# A minibinder for [ribosomal protein bS18]-alanine N-acetyltransferase

The target is [ribosomal protein bS18]-alanine N-acetyltransferase from Eubacteriales.

Target sequence: MILIEKDNNTDLCRDIGVIEKECFSVPWTSRSIESQVLTDGSVAALIRDDRSDNRPVGYICGQSVSDECELYRIAVLPAYRKQGAADLLMTYFLDKCRESGIKNVFLEVRCDNEPAKRLYEKHGFCEVGRRRNYYTEPICDALIYKAEL

Starting binder, the first parent sequence: MIEFDDELLEELGSEKGRKRFLRDVHKTLINHPKRRKELLREIQEAKEKYGLKPDNPKIRAVYEAAEKLVKEFLQ

Structure prediction before any mutation:
Amino acid sequence: MILIEKDNNTDLCRDIGVIEKECFSVPWTSRSIESQVLTDGSVAALIRDDRSDNRPVGYICGQSVSDECELYRIAVLPAYRKQGAADLLMTYFLDKCRESGIKNVFLEVRCDNEPAKRLYEKHGFCEVGRRRNYYTEPICDALIYKAEL
Amino acid sequence: MIEFDDELLEELGSEKGRKRFLRDVHKTLINHPKRRKELLREIQEAKEKYGLKPDNPKIRAVYEAAEKLVKEFLQ
Repeated sequence: MILIEKDNNTDLCRDIGVIEKECFSVPWTSRSIESQVLTDGSVAALIRDDRSDNRPVGYICGQSVSDECELYRIAVLPAYRKQGAADLLMTYFLDKCRESGIKNVFLEVRCDNEPAKRLYEKHGFCEVGRRRNYYTEPICDALIYKAEL
Repeated sequence: MIEFDDELLEELGSEKGRKRFLRDVHKTLINHPKRRKELLREIQEAKEKYGLKPDNPKIRAVYEAAEKLVKEFLQ
């Protein structure tokens, strides 16, 4: 599996769209993906399977401002989970943040998303806040996680 | 969730704070489409309450940029 930095906005947006449709019941729209990829401070990467015609199998994206970055989404196709793709995406994302002088990375996660919470904690994130009933379908708190770089 | 209060107004005094605000507006537009109309009203109310104060044209400009961005997502 190989990581690809943002090298062609059209292909990146298309491939994120494919992953979104397979991973989320309410995927980001093509317009939202494009807006996120093109915005100042955008950090986005794909991971591909180089043994399966370089098919896109996961992505990570976020946005930096000054010395802070927020991770918005990380997703891996169901068939490729538990093979280290999410760990590679996260390592890459945090390394890019370090190279850019980012001091703190934040994210929001559903309190009931145990696999995501384990991934984040493995990579040095700690809970620093909570917003009660932030998510509505189903109702769940949002946890605010922070990693110091 | 963006709180339109005096703490935000203080943050908008710096370039870092203004960039963070626009990022948070953009994040809300992508992740919470059901809040788009309410967010527009909140921005317009904040602009009228705080952006008309005479002392910082950059605060008025950032509210105007946020308003424009929200309107683009509502079309």

All structures and binding outcomes here are computed predictions, and none comes from an assay.

## Helix 2 and its flanks

With p.Arg23Leu on the binder, predicted affinity decreases relative to the parent sequence. Arg23, on helix 2, rests against Gln63 and Val65 of a target strand. Leucine is shorter and uncharged, but the mutant has no reliable modelled placement to show which difference matters.

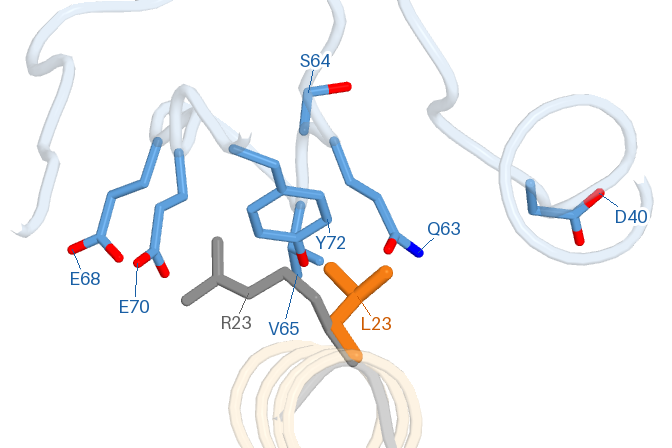
p.Arg23Leu laid onto the parent pose, with the old side chain gray, the new one orange and target residues, including Gln63 and Val65, blue. Throughout, dashed lines are the polar contacts of just the one model drawn; the text counts only contacts that most of the models share.

For p.His32Met, p.Phe73Leu and p.Gln75Glu together, the prediction is reduced binding. The binder's loop residue His32 hydrogen-bonds to target Tyr134, a bond methionine is poorly equipped to make. Binder Phe73 and Gln75 only graze the target helix bearing Arg31, Ser32 and Ser35. The mutant's placement is uncertain, and no single mutation can be blamed.

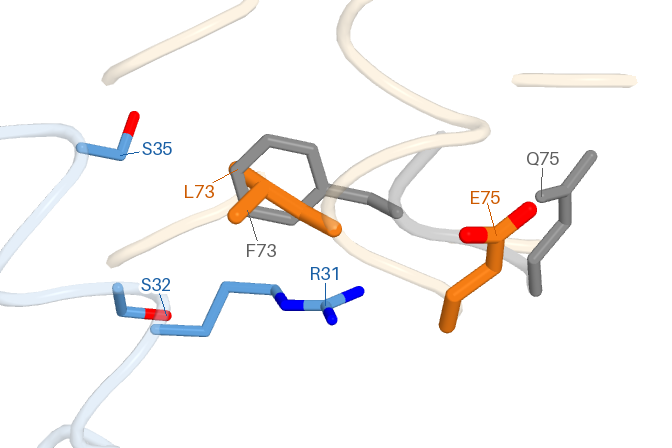
p.Phe73Leu and p.Gln75Glu near target Arg31, Ser32 and Ser35.

The combination of p.Leu9Ala, p.Arg23Trp and p.Asn31Gln is a predicted loser by a wide margin. Binder Leu9 has no steady target contact, whereas Asn31 hydrogen-bonds to target Trp28. A longer amide may misplace that bond, and tryptophan may crowd the target strand, but no dependable complex emerges to confirm either idea.

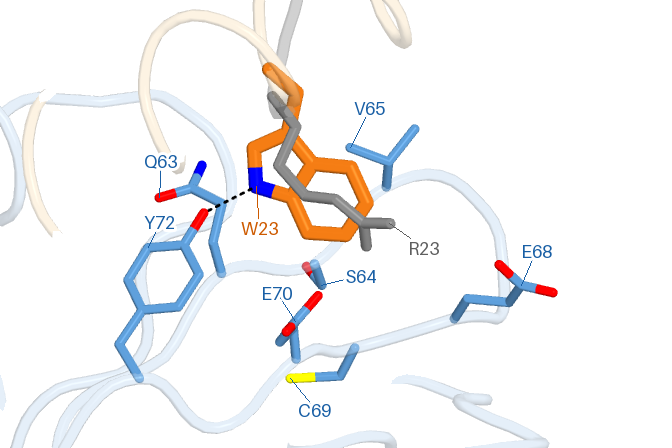
p.Arg23Trp beside target Gln63 and Val65.

With p.His32Tyr, predicted affinity stays about level, and the parent sequence is kept. Like histidine, tyrosine offers a ring and a polar group, preserving both packing and hydrogen bonding with target Tyr134. Elsewhere, binder Asn31 loses its bond to target Trp28, while the backbone of binder Glu72 gains one to target Arg31.

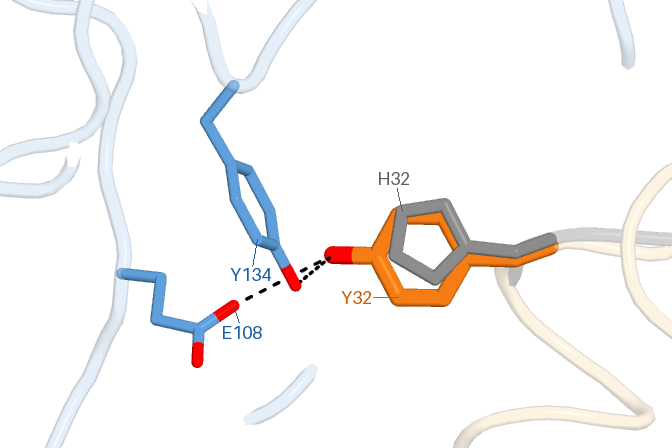
p.His32Tyr with target Glu108 and Tyr134.

The mutation p.Arg23His is expected to make a much looser binder. A short, rigid imidazole may be a poor substitute for arginine's flexible chain along target Gln63 and Val65, though the mutant cannot be placed with confidence.

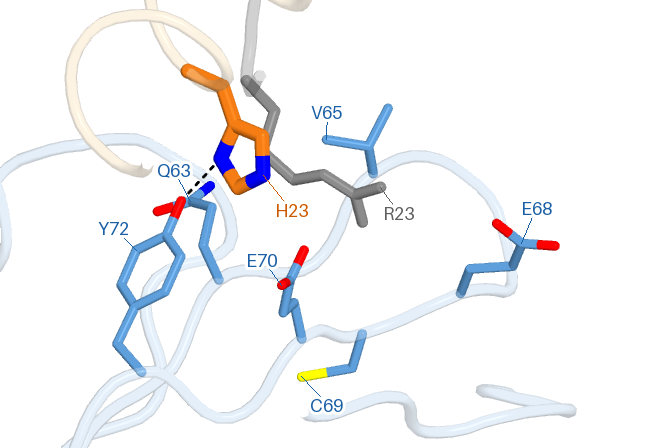
p.Arg23His near target Gln63, Val65 and Glu70.

Against the parent sequence, p.Met1Glu with p.Lys19Ile and p.Phe73Leu computes as far worse. All three original residues only brush the target: Met1 at Arg131 and Tyr134, Lys19 at Val65, and Phe73 at Ser32 and Ser35. The mutant has no settled pose, and such light contacts do not explain the loss.

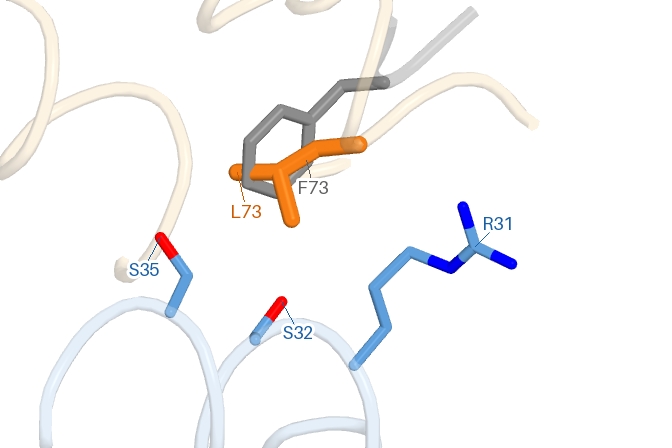
p.Phe73Leu beside target Arg31, Ser32 and Ser35.

With p.Arg20Lys, p.Arg23Tyr and p.Phe73Gly on the binder, predicted affinity falls sharply. Lysine keeps the charge of Arg20, which pairs with target Glu68, but shortens its reach. Tyrosine brings a ring to the strand contact, and glycine may loosen binder helix 4. Without a reliable complex, each remains only a possible cause.

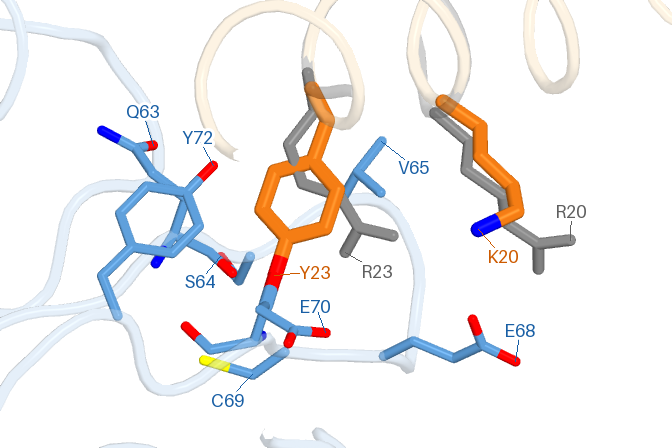
p.Arg23Tyr and p.Arg20Lys near target Gln63, Val65 and Glu68.

## Around target Trp28 and the adjoining helix

For p.Asn31Trp, the prediction is essentially unchanged binding, so the parent sequence stays. The hydrogen bond to target Trp28 gives way to packing against target Trp28, Tyr72 and Arg73, and the binder's Glu72 backbone bonds to target Arg31. Target Glu70 loses both its packing with binder Lys27 and its closeness to the like charge of binder Asp24. These gains and losses may cancel.

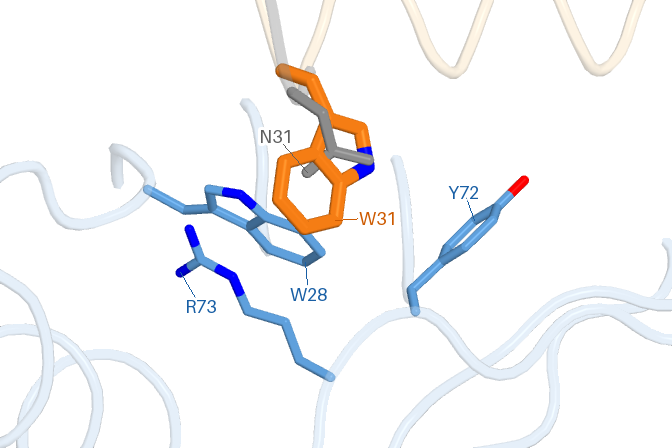
p.Asn31Trp among target Trp28, Tyr72 and Arg73.

The mutation p.Phe73His is a predicted loser for binding. Binder Phe73 only skims target Ser32 and Ser35, so its contacts explain little. A more polar ring might disturb the packing of binder helix 4, but the mutant's pose is unresolved.

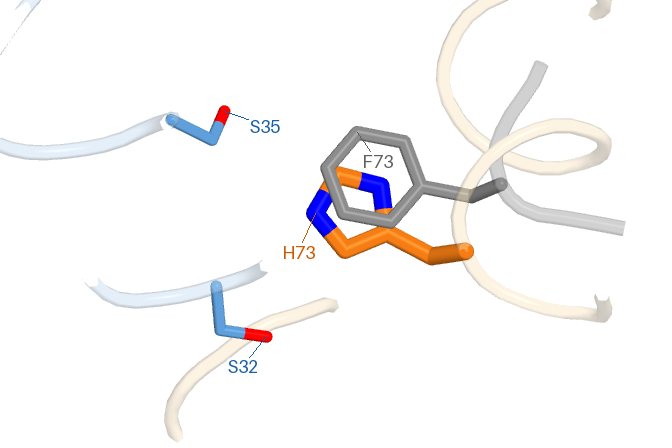
p.Phe73His next to target Ser32 and Ser35.

Given p.Arg20Lys, p.Arg23Lys and p.Ile30Met, affinity is expected to drop steeply. Binder Ile30 lies against target Trp28, Ser32 and Gln36, while the two arginines meet target Glu68, Gln63 and Val65. The mutant keeps every charge yet finds no dependable placement, suggesting that side-chain shape matters at one or more of these positions.

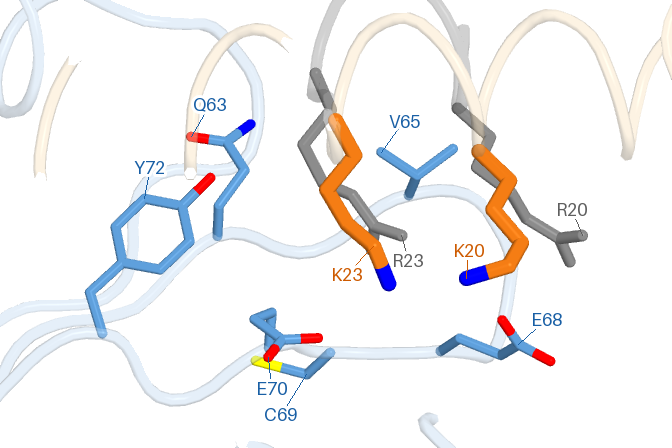
p.Arg23Lys and p.Arg20Lys beside target Gln63, Val65 and Glu68.

The mutation p.Asn31Phe is predicted to make a far tighter binder, and this mutant becomes the parent sequence. Phenylalanine trades the hydrogen bond to target Trp28 for packing against target Trp28 and Tyr72, an aromatic pair that plausibly suits a nonpolar ring. As with tryptophan, the binder's Glu72 backbone bonds to target Arg31, and binder Asp24 no longer lies close to target Glu70. Here, however, binder Lys27 keeps its packing against Glu70, so the smaller ring may fit with less disturbance.

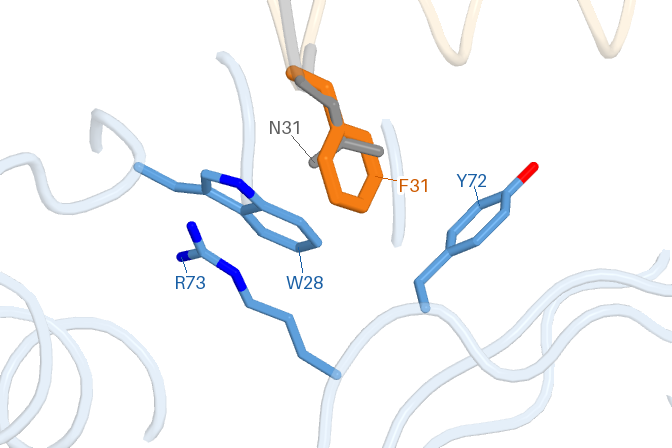
p.Asn31Phe among target Trp28, Tyr72 and Arg73.

Against this new parent sequence, p.Phe31Met computes as worse. Methionine still reaches target Trp28 and Tyr72. Binder His32 and Lys34 even gain contacts with target Tyr134 and Glu137, respectively, although binder His26 loses its packing with target Gln36. A flexible thioether probably complements the aromatic pair less well than a flat ring.

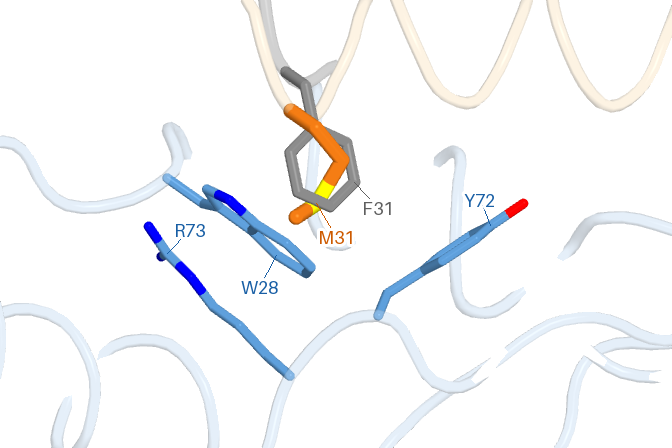
p.Phe31Met with target Trp28, Tyr72 and Arg73.

With p.His26Leu, p.His32Tyr and p.Glu72Asp on the binder, predicted affinity decreases greatly. Binder His26 hydrogen-bonds to target Ser35 and nestles against Ser35, Gln36 and Thr39; a leucine side chain cannot make that bond. In this parent, His32 only grazes target Tyr134, and Glu72 bonds through its backbone. Position 26 is therefore a plausible cause, but it is not isolated and the mutant's placement is uncertain.

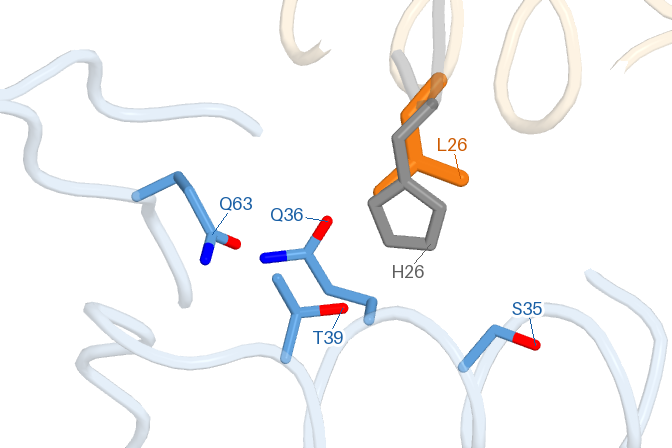
p.His26Leu near target Ser35, Gln36 and Thr39.

## The target's aromatic residues and strands

For p.Leu9Val, p.His32Phe and p.Ala66Gly, the prediction is reduced binding. Binder position 32 stays in faint contact with target Tyr134, and positions 9 and 66 have no steady target contact before or after. Binder Phe73 loses its packing with target Ser35. Valine and glycine favor helices less than the residues they replace, so the effect may be indirect.

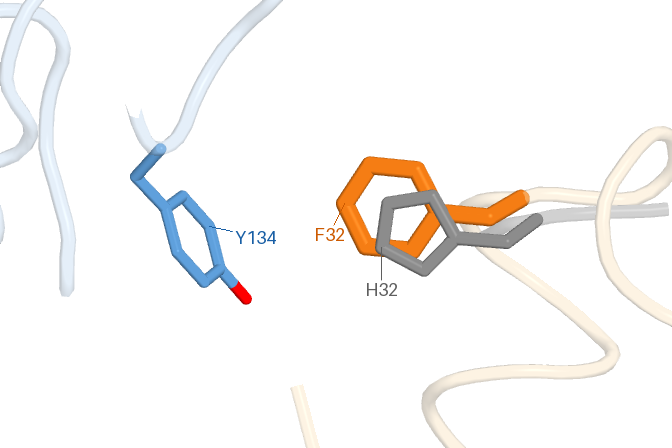
p.His32Phe beside target Tyr134.

The set of p.Lys19Ile, p.Phe31Gly and p.Glu72Gln is a heavy loser in predicted binding. Glycine removes the ring lying against target Trp28 and Tyr72 and may weaken binder helix 2. That seems costlier than altering a light touch on target Val65 or a residue whose backbone bonds to target Arg31, but the mutations come together and yield no trustworthy pose.

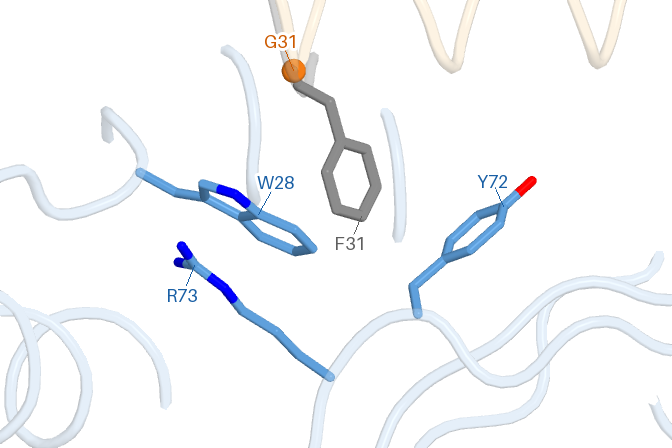
p.Phe31Gly near target Trp28, Tyr72 and Arg73.

With p.Arg23Tyr alone, affinity is expected to fall markedly, and the mutant has no clear placement. Every ring tried so far at binder position 23 accompanies a large loss, which suggests that the surface at target Gln63 and Val65 accommodates rings poorly.

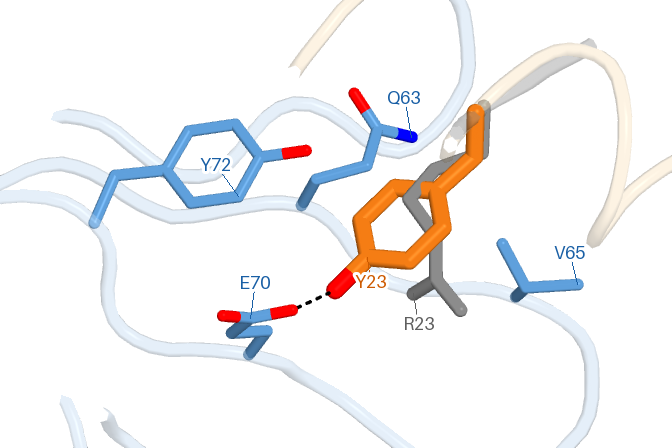
p.Arg23Tyr beside target Gln63, Val65 and Tyr72.

Together, p.Arg23Leu, p.Ile30Leu and p.His32Tyr are predicted to make a tighter binder, and all three pass into the parent sequence. Leu23 retains the contacts with target Gln63 and Val65. Leu30 keeps those with target Trp28, Ser32 and Gln36, adding packing with Tyr72 and a backbone hydrogen bond to Trp28. Tyr32 turns a glancing contact with target Tyr134 into packing and a hydrogen bond.

Elsewhere, binder Phe31 reaches target Arg73, binder Phe73 shifts from target Ser35 to Ser32, and binder Lys16 and His26 lose packing with target Ser66 and Thr39, respectively. In the starting binder, p.Arg23Leu alone is unfavorable and p.His32Tyr alone neutral, so the gain may come from Leu30, from the combination, or from the presence of Phe31.

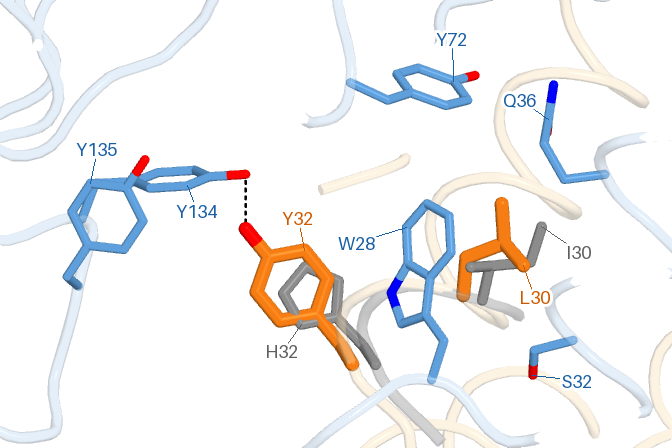
p.Ile30Leu and p.His32Tyr with target Trp28, Gln36, Tyr72 and Tyr134.

Against the updated parent sequence, p.Phe31Ile with p.Glu72Trp and p.Phe73Tyr computes as far worse. Ile31 keeps target Tyr72 but loses Trp28 and Arg73. Binder Trp72 retains the backbone bond and adds packing with target Arg31 and Ser35, while binder Tyr73 and Tyr32 gain hydrogen bonds to target Ser35 and Glu108, respectively. These additions may fail to repay the lost ring, though its share is not isolated.

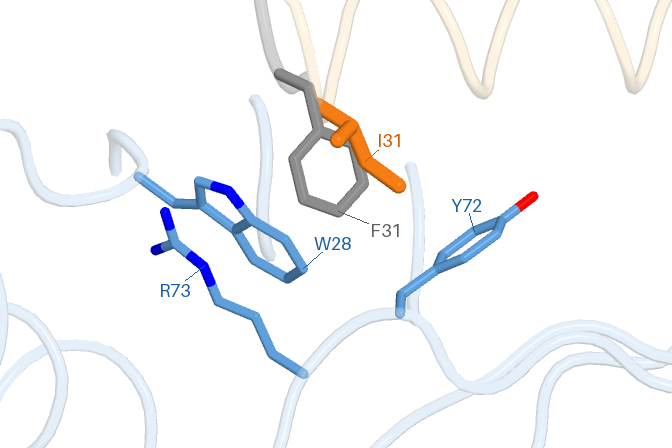
p.Phe31Ile among target Trp28, Tyr72 and Arg73.

With p.Leu23Phe, p.Lys27Asp and p.Tyr32Phe on the binder, predicted affinity decreases sharply. Binder Lys27 lies against target Glu70 and Tyr72 and forms salt bridges with Glu70 and Glu108, which would probably repel aspartate. The other mutations put a ring at position 23 and remove the hydroxyl near target Tyr134. All three may contribute, and no reliable complex distinguishes them.

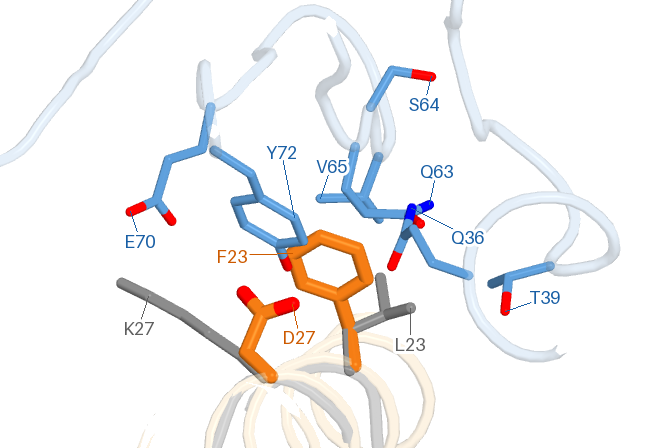
p.Lys27Asp and p.Leu23Phe laid onto the parent pose, near target Gln63, Val65, Glu70 and Tyr72.

## The whole interface

The best design carries p.Arg23Leu, p.Ile30Leu, p.Asn31Phe and p.His32Tyr. It is predicted to bind far better than the starting binder, with a confidently modelled interface.

Final sequence: MIEFDDELLEELGSEKGRKRFLLDVHKTLLFYPKRRKELLREIQEAKEKYGLKPDNPKIRAVYEAAEKLVKEFLQ

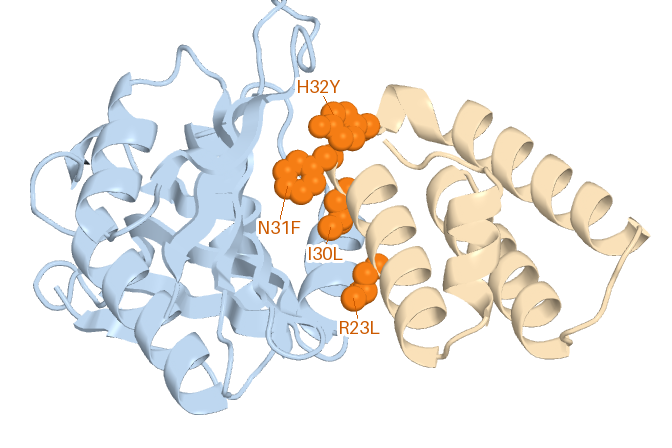
The final complex, with the target pale blue, the binder pale orange and the side chains that differ from the start as orange spheres.

The predictions favor an interface carried by binder helix 2. The clearest preference is phenylalanine at position 31 against target Trp28, Tyr72 and Arg73; asparagine, tryptophan and methionine all do less well. Aliphatic leucines at 23 and 30 and a hydrogen-bonding tyrosine at 32 are favored as a set.

The favored binder also keeps positive side chains opposite the target's acids: Arg20 at Glu68, Lys27 at Glu70 and Glu108, and Lys34 at Glu137. Its His26 supplies a polar ring for target Ser35, and its Glu72 backbone and Phe73 ring meet target Arg31 and Ser32. Of these residues only Phe73 is tested alone, so the other roles are inferred mainly from contacts.

The predictions disfavor rings at binder position 23 and histidine at 73. On the weaker evidence of combined mutations, they also disfavor an acid at 27, leucine at 26, and glycine or isoleucine at 31.